Side-chain swaps in a nanobody modelled against Josephin-2

The target is Josephin-2, a deubiquitinating enzyme of jawed vertebrates. The modelled site is largely helical, with contributions from strands and loops, and it combines exposed hydrophobic side chains with polar and charged ones.

Target sequence: MSEGEVFHEKQRLELCAIHALNNVLQERVFTKETADDLCKRLAPQCVVNPHRSVLGTGNYDVNVIIAALQSRDLAAVWWDKRRTVQSLCVSKVQGFILNVPSKVSLGIVSLPLRRRHWLAVRQVDGQYYNLDSKLKSPVCIGGEAELRTFLSEQLSQDVAEMLLVVGREVEEDMSWLNSDDAAK

Starting nanobody sequence: EVQLVESGGGVVQPGGSLRLSCAASGFTISRSFMYWYRQAAGIERELIAYIFPFDFVGYVDSVKGRFTISRDNSENTMYLQMNSLRAEDTGLYYCARSRRLIFIGTSSDGGIDHWGQGTLVTVSS

Co-folded model of the target and the binder:
């Protein structure tokens, strides 16, 4: 990846969680091998294969994502969808990892299967980008106003979820919420 | 404020069963890292089971196949169903919450931010 450009990993099938992690961190930190290690540490029930089939769930992947961020001295804050995105203190958040529904395709044919997909969003050089590994290249979202619109749209989907990627101090003091809302 | 209240402990014969409950208030258990720990006399508290968001569960080897962790989101309550109990299962059982994911085999209480009071399980003939 070139310095001074947006880092973007395109998806290999079944690895979207790893790509979202690397894309939100803007560097290749995690591999299938490191994800396997995390899975082995998570529980006796963790399948040795770190990714379940394309028809699996995000349940396993979310815990791998959270564990991976923790291994980098970061934290994941699970966004409460009852909150308005306006309550988010965007400047305190290093990035976003969203879980959204995704269609499965084979070439030009869209299969009648639905699965969950992890994608990353973060600011690079003052602009927010959709770094979804399914995209051919990063897609500029814009500034903070455009980001809030994008996040609101994604979260309006019934099954959508969002993790805030923050430093440990930000997680501990809850400064990812605007001070007005944090006092509530 | 966050509170965790365990119940369901008692005295049981070997081979018997007990169901522990952990009623949570002040937070939503379905979005939290929830744990069961136990402490036998003279031993450090040990993690025995956990349930994470999206019903991801795990167990230590000594209880796998005998214990089942679950939760009821409408009651905001976590459960531990303990079957085929053994004398070695005797101890205080605690429910716990962490904002961080805690791996099996790490320091047992380094990331726990709230503990219940504990409920005593005694397995004796």
């Amino acid at each position: 990846m070139s310095e001074g450009e947006v880092f973007h990993e395109k998806q290999r099938l079944e690895l979207c969680a790893i790509h979202a992690l690397n894309n939100v961190l803007q560097e290749r930190v995690f591999t299938k091998e490191t994800a396997d290690d995390l899975c082995k540490r998570l529980a006796p029930q963790c399948v040795v294969n770190p990714h379940r089939s394309v028809l699996g769930t995000g349940n396993y992947d979310v815990n791998v994502i959270i564990a991976a961020l923790q291994s980098r001295d970061l934290a994941a804050v699970w966004w409460d969808k009852r909150r308005t995105v306006q309550s988010l203190c965007v400047s305190k958040v290093q990035g976003f990892i969203l879980n959204v529904p995704s269609k499965v395709s084979l070439g030009i044919v869209s299969l009648p299967l639905r699965r969950r997909h992890w994608l990353a969003v973060r600011q690079v050089d003052g602009q927010y980008y959709n770094l979804d590994s399914k995209l051919k290249s990063p897609v500029c979202i814009g500034g903070e106003a455009e980001l809030r619109t994008f996040l609101s749209e994604q979260l309006s989907q019934d099954v959508a979820e969002m993790l805030l990627v923050v430093g440990r101090e930000v997680e501990e003091d809850m400064s990812w919420l605007n001070s007005d809302d944090a006092a509530k | 404020e966050v509170q965790l209240v365990e119940s369901g402990g008692g005295v049981v014969q070997p081979g018997g069963s007990l169901r522990l409950s952990c009623a949570a208030s002040g937070f939503t258990i379905s979005r939290s890292f929830m744990y069961w720990y136990r402490q036998a006399a003279g031993i450090e508290r040990e993690l025995i089971a956990y349930i994470f968001p999206f019903d991801f569960v795990g167990y230590v080897d000594s209880v796998k196949g005998r214990f089942t962790i679950s939760r009821d989101n409408s009651e905001n309550t976590m459960y531990l169903q303990m079957n085929s109990l053994r004398a070695e299962d005797t101890g205080l059982y605690y429910c716990a919450r962490s904002r961080r994911l805690i791996f099996i085999g790490t320091s047992s209480d380094g990331g726990i931010d709230h503990w219940g009071q504990g409920t005593l399980v005694t397995v004796s003939s």

Residues are numbered sequentially along each chain, not by an antibody convention. All structures and outcomes here are computed: a prediction of the interface, rather than an experiment, decides how each mutant ranks. Each mutant is made from, and compared with, the working design, meaning the best sequence up to that point.

(1) Aspartate in place of Arg100, in the binder's CDR3, is disfavored by the calculation. The arginine lies near target Arg168, so reversing its charge might be expected to turn repulsion into attraction. The mutant, however, cannot be placed on the target with confidence, which suggests that charge alone is a poor guide here.

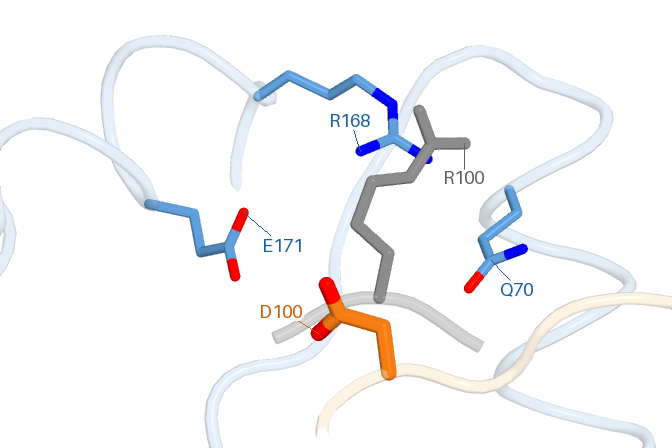
Aspartate (orange) in place of binder Arg100 (gray), with target Gln70, Arg168 and Glu171 in blue. In every panel, a dashed line is a polar contact in that particular model; the text goes by what most predictions agree on, which may be fewer bonds.

(2) With lysine in place of Phe54 in CDR2 and glutamine in place of Arg100, the binder comes out behind in the prediction. Phe54 rests against target Val62, Trp78 and Glu161, while Arg100 neighbors target Arg168. No reliable complex emerges for the mutant. A charge beside hydrophobic residues may be costly, but the two swaps cannot be judged separately.

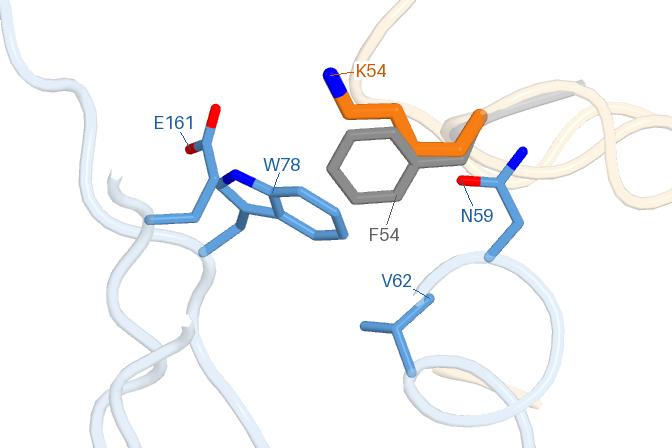
Lysine in place of binder Phe54, overlaid on the earlier design's pose, with target Val62, Trp78 and Glu161.

(3) Isoleucine in place of Tyr59, in the binder's CDR2, leaves predicted affinity about level. Either residue only grazes target Gln45, so the ring appears to contribute little. Elsewhere, binder Leu101 exchanges a contact with target Asn63 for one with Ala67. The swap is not kept.

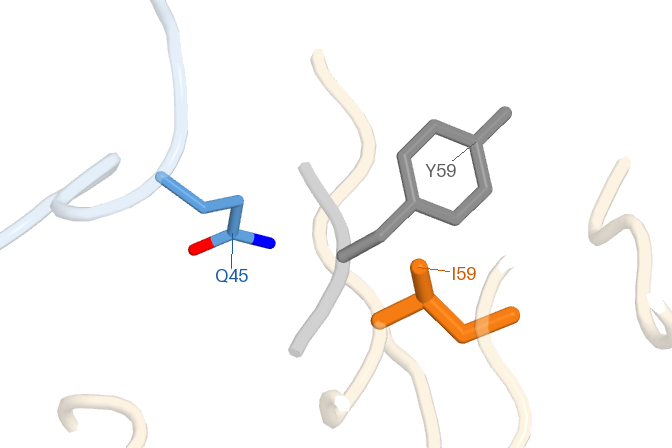
Isoleucine in place of binder Tyr59, beside target Gln45.

(4) The calculation is largely indifferent to isoleucine in place of Phe103 in the binder's CDR3. The ring spans target Arg41, Leu42 and Ala67, whereas the smaller isoleucine reaches only Arg41. The binder shifts and its Leu101 picks up target Ala67, which may offset the loss. The working design retains phenylalanine.

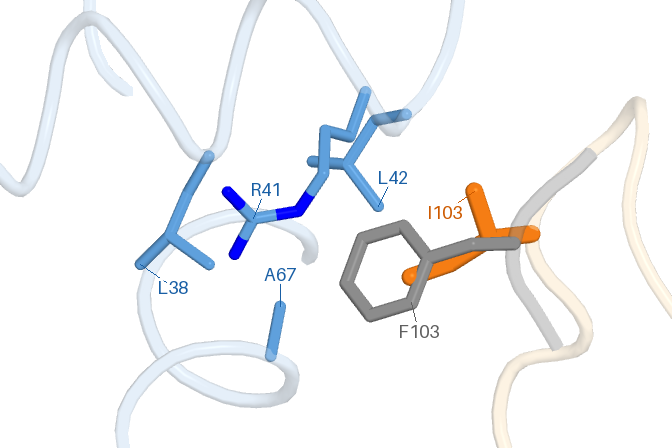
Isoleucine in place of binder Phe103, with target Leu38, Arg41, Leu42 and Ala67.

(5) For phenylalanine in place of Leu101, also in CDR3, the predicted effect is negative. The binder's leucine nestles among target Leu42, Asn63 and Ile66, and its backbone hydrogen-bonds to target Gln70. With phenylalanine, the binder's position becomes uncertain. Both side chains are hydrophobic, so the likelier difficulty is the size and rigidity of the ring.

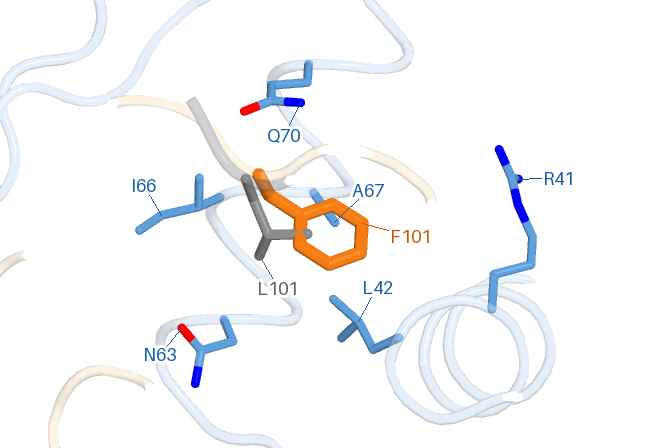
Phenylalanine in place of binder Leu101, among target Leu42, Asn63, Ile66, Ala67 and Gln70.

(6) Isoleucine in place of Val57 in CDR2, together with lysine in place of Arg99 in CDR3, makes no clear difference to the prediction. Neither residue at binder position 57 engages the target steadily. Arg99 forms a salt bridge with target Glu171, which lysine merely brushes despite carrying the same charge. That bridge seems dispensable in this pairing, and neither swap is kept.

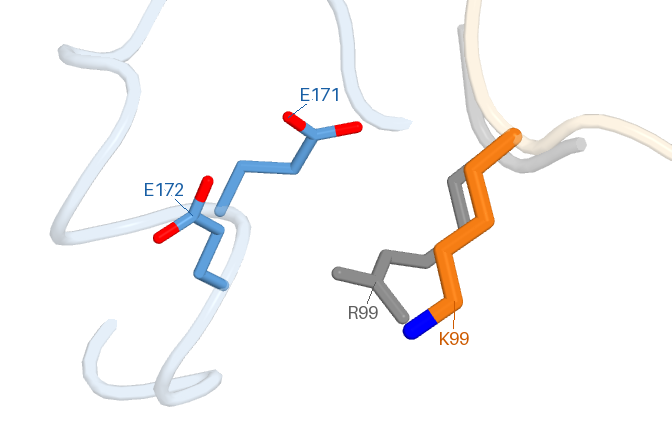
Lysine in place of binder Arg99, near target Glu171 and Glu172.

(7) With threonine in place of Phe52 in the binder's CDR2, predicted affinity falls. The phenyl ring lies against target Asn63, and the mutant has no well-defined docking arrangement. A short, branched side chain probably cannot supply the broad surface that the ring offers.

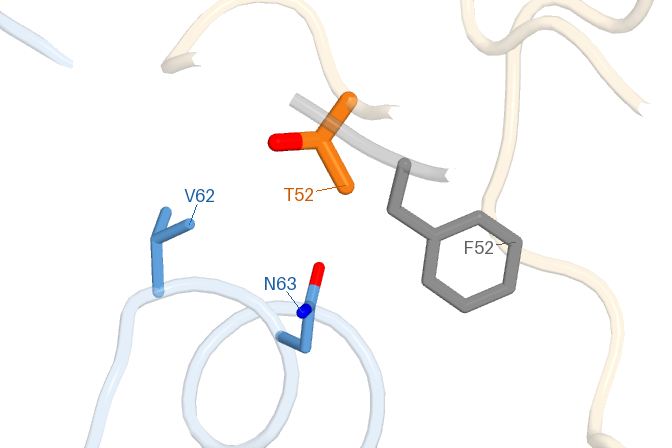
Threonine in place of binder Phe52, with target Val62 and Asn63.

(8) Histidine in place of binder Leu101 is disfavored by the calculation. Leucine's contacts with target Leu42, Asn63 and Ile66 give way to a model too uncertain to interpret. Histidine is flat like phenylalanine and also polar, so the two results together suggest that this mostly nonpolar spot prefers an aliphatic side chain.

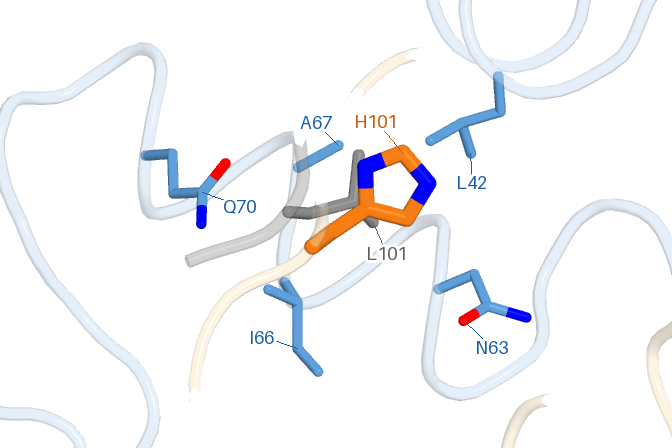
Histidine in place of binder Leu101, among target Leu42, Asn63, Ile66, Ala67 and Gln70.

(9) Serine in place of Gly58, in the binder's CDR2, comes out ahead in the prediction. Glycine makes no lasting contact, while serine lightly meets target Leu42, Ala43 and Pro44. The pose shifts, binder Asp61 gains a hydrogen bond to target Gln45, and binder Leu101 leaves target Asn63. The benefit may owe more to this reseating than to serine's own contacts. Ser58 enters the working design.

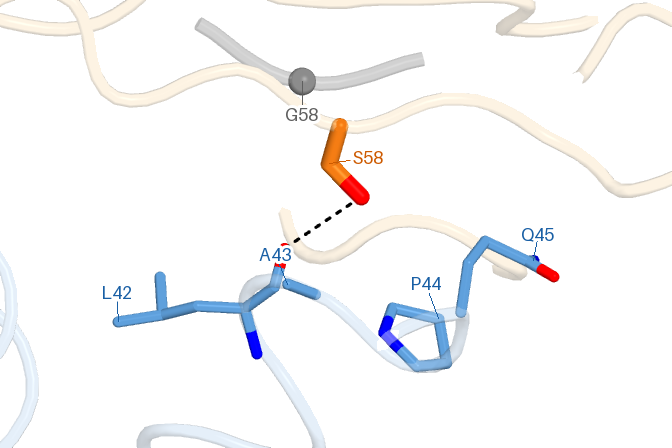
Serine in place of binder Gly58, beside target Leu42, Ala43, Pro44 and Gln45.

(10) Isoleucine in place of the binder's new Ser58 has a negative predicted effect. It presses on target Ala43 more firmly than serine does, but binder Phe56 loses target Leu42, and the hydrogen bond from binder Asp61 to target Gln45 disappears. Extra bulk against this target loop seems to disturb neighboring contacts, and serine stays.

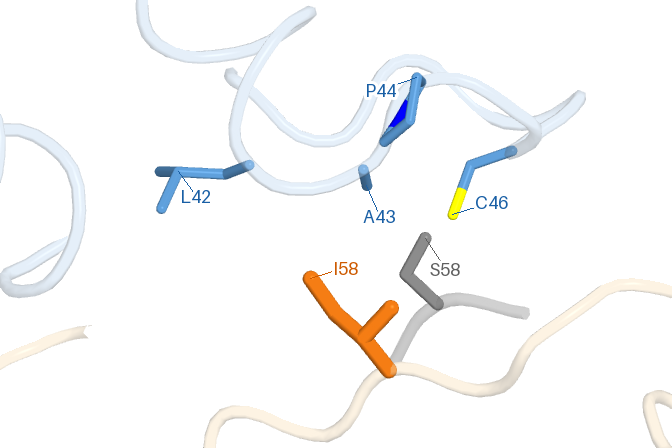
Isoleucine in place of binder Ser58, with target Leu42, Ala43, Pro44 and Cys46.

(11) A mutant with phenylalanine in place of Arg31 in CDR1 and isoleucine in place of Leu101 roughly ties with the working design in the calculation. Phenylalanine preserves the contact with target Trp78 but forfeits the salt bridge to Glu161. Isoleucine reproduces leucine's contacts with target Leu42, Ile66 and Ala67, and its backbone bond to Gln70. Binder Asp61 also loses target Gln45. The swaps could each be neutral or could cancel, and neither is retained.

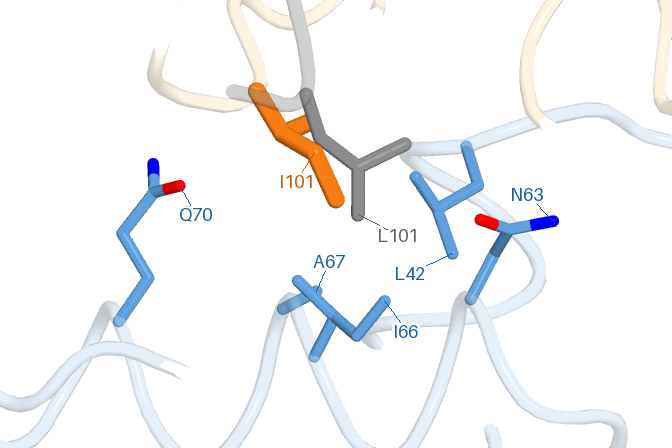
Isoleucine in place of binder Leu101, with target Leu42, Ile66, Ala67 and Gln70.

(12) With leucine in place of Phe56 in the binder's CDR2, predicted affinity rises sharply. Phenylalanine contacts target Leu42 and Ala43, whereas leucine in this model holds only Leu42, and binder Asp61 no longer bonds to target Gln45. These contacts do not explain so large a gain, although a smaller, more flexible side chain may fit more easily. Leu56 joins Ser58 in the working design.

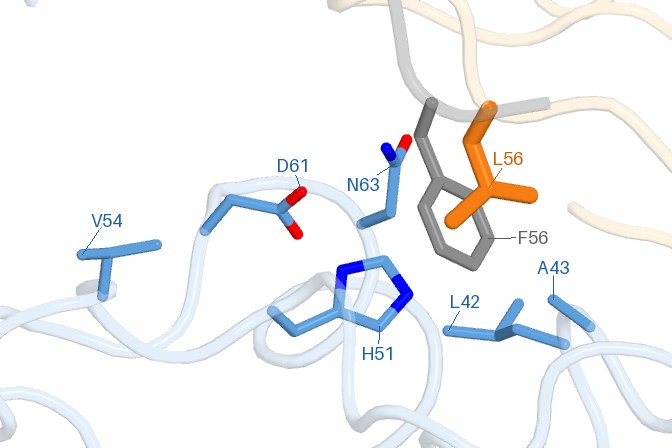
Leucine in place of binder Phe56, with target Leu42, Ala43, His51, Val54, Asp61 and Asn63.

(13) Glycine in place of binder Arg100 is strongly disfavored by the calculation. In the working design, the arginine lies along target Gln70 and Arg168 despite the like charge, while glycine scarcely reaches Gln70. Binder Arg99 gains target Glu172, and binder Phe103 loses target Ala67. The long side chain's packing apparently outweighs any repulsion, and glycine may also loosen CDR3.

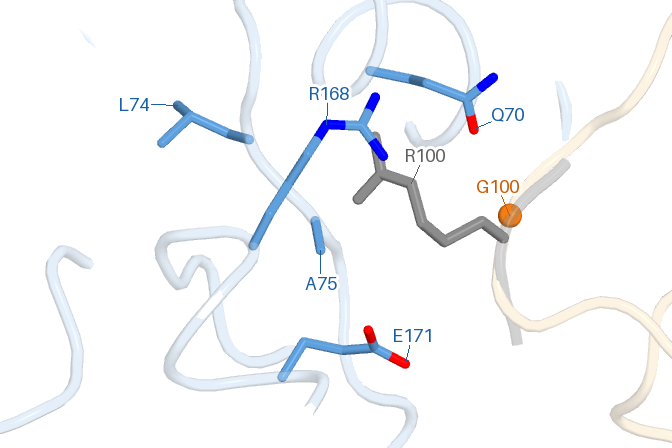
Glycine in place of binder Arg100, with target Gln70, Leu74, Ala75, Arg168 and Glu171.

(14) Given valine in place of Phe33 in CDR1 and arginine in place of Tyr59, the binder comes out far behind in the prediction. Phe33 covers target Ile66, Tyr59 skims target Gln45, and the mutant finds no dependable placement. The tolerance of position 59 in mutant 3 points toward loss of the Phe33 ring as the cause, but arginine could carry its own penalty.

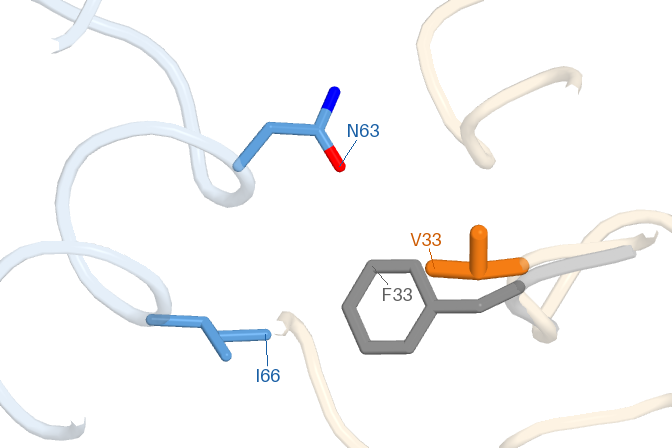
Valine in place of binder Phe33, overlaid on the earlier design's pose, with target Asn63 and Ile66.

(15) Histidine in place of binder Phe54, combined with isoleucine in place of Leu101, is favored by the calculation. Position 54 trades target Val62 for target Asp61, a plausible partner for a polar ring. Isoleucine keeps target Leu42, Ala67 and the backbone bond to Gln70, and adds Ile66, while binder Phe103 loses Ala67. Neither swap is tested alone, so the gain belongs to the pair, and both are carried forward.

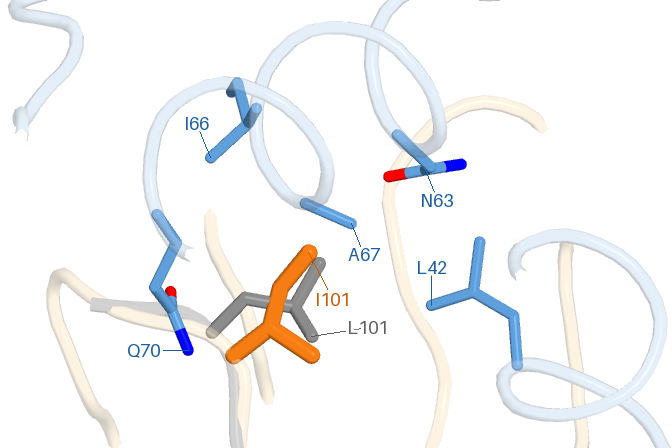
Isoleucine in place of binder Leu101, among target Leu42, Asn63, Ile66, Ala67 and Gln70.

(16) With tyrosine in place of binder Arg100, predicted affinity falls steeply. Arginine's contacts with target Gln70 and Arg168 vanish, and tyrosine finds no stable partner. The binder also moves, separating its Phe52 from target Asn63. Bulk alone appears to be no substitute for arginine's long, flexible, charged side chain.

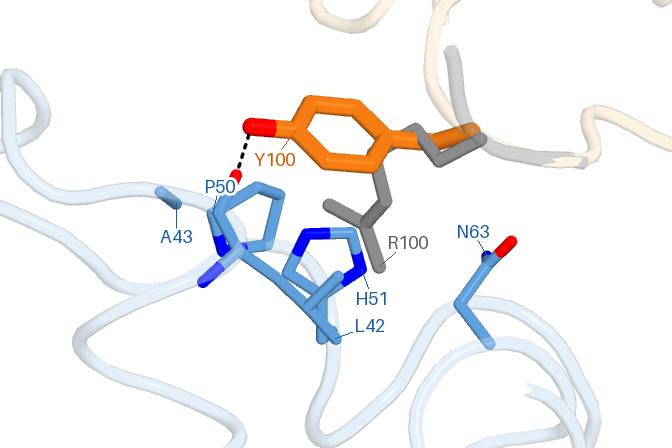
Tyrosine in place of binder Arg100, with the old binder overlaid on the new pose and target Leu42, Ala43, Pro50, His51 and Asn63 drawn.

(17) For aspartate in place of Ile104 in the binder's CDR3, the predicted effect is strongly negative. Isoleucine sits against target Pro44, whereas aspartate makes no persistent contact. Binder Leu56 gains target His51, but binder Phe52 loses target Asn63. A short, well-hydrated carboxylate is presumably a poor match for proline's nonpolar ring.

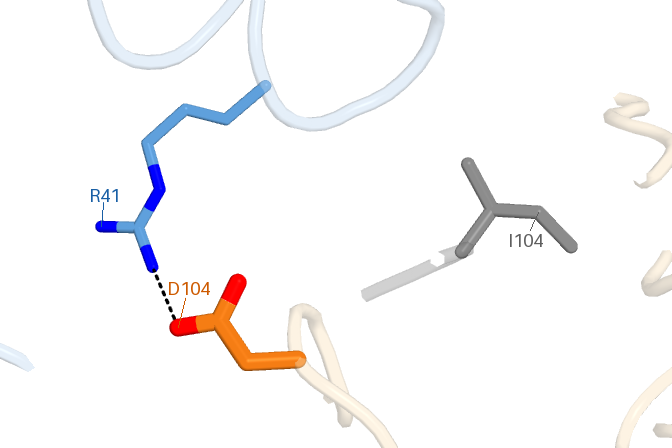
Aspartate in place of binder Ile104, with the old binder overlaid on the new pose and target Arg41 drawn.

(18) Histidine in place of binder Phe52 comes out behind in the prediction. Firm contacts with target Leu42 and Asn63 become marginal, and binder Ile104 parts from target Pro44. Taken with the threonine mutant, this suggests that position 52 needs a large hydrophobic side chain and that a smaller polar ring does not suffice.

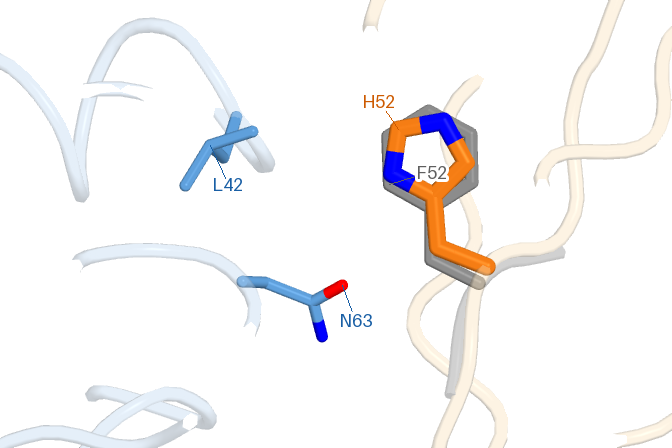
Histidine in place of binder Phe52, with target Leu42 and Asn63.

The best design overall is mutant 15, which differs from the start by His54, Leu56, Ser58 and Ile101. It comes out far ahead of the starting nanobody in the prediction, and its interface is modelled with confidence.

Final sequence: EVQLVESGGGVVQPGGSLRLSCAASGFTISRSFMYWYRQAAGIERELIAYIFPHDLVSYVDSVKGRFTISRDNSENTMYLQMNSLRAEDTGLYYCARSRRIIFIGTSSDGGIDHWGQGTLVTVSS

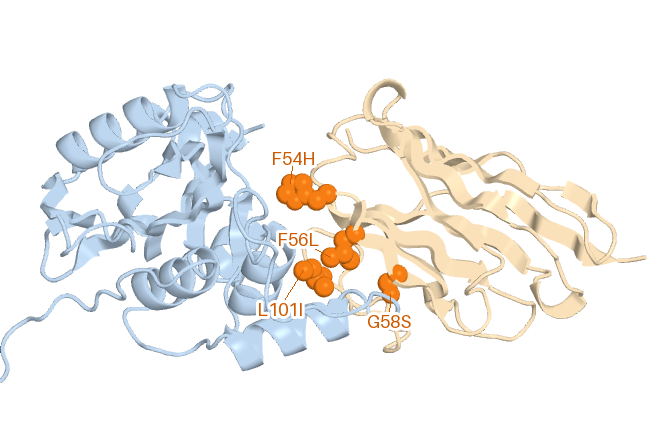
The whole final complex, with the target pale blue, the binder pale orange and the side chains that differ from the start as orange spheres.

Against this site, the predictions favor a binder that covers target Leu42, Asn63, Ile66 and Ala67 with hydrophobic side chains of suitable shape. On the binder, that means phenylalanine at 52, leucine rather than phenylalanine at 56, and leucine or isoleucine at 101, whose backbone bonds to target Gln70. Binder Phe33 and Tyr50 add to this cover, although neither is varied alone, and position 103 accepts phenylalanine or isoleucine. Along the target loop from Ala43 to Gln45, the preference is for nonpolar isoleucine at binder position 104 and a small serine at 58, which hydrogen-bonds to target Gln45 in the final model.

Around this patch, the calculation prefers binder Arg100, lying against target Gln70 and Arg168, to every replacement tried. Binder His54, beside target Asp61, is supported only in combination with Ile101. The salt bridges from binder Arg31 and Arg99 to target Glu161 and Glu171 appear less critical, since each is lost in a double mutant without clear cost. The predictions argue against rings at binder position 101, smaller polar residues at 52, a bulky branched residue at 58, an acid at 104, and removing Arg100 merely because a like charge lies nearby.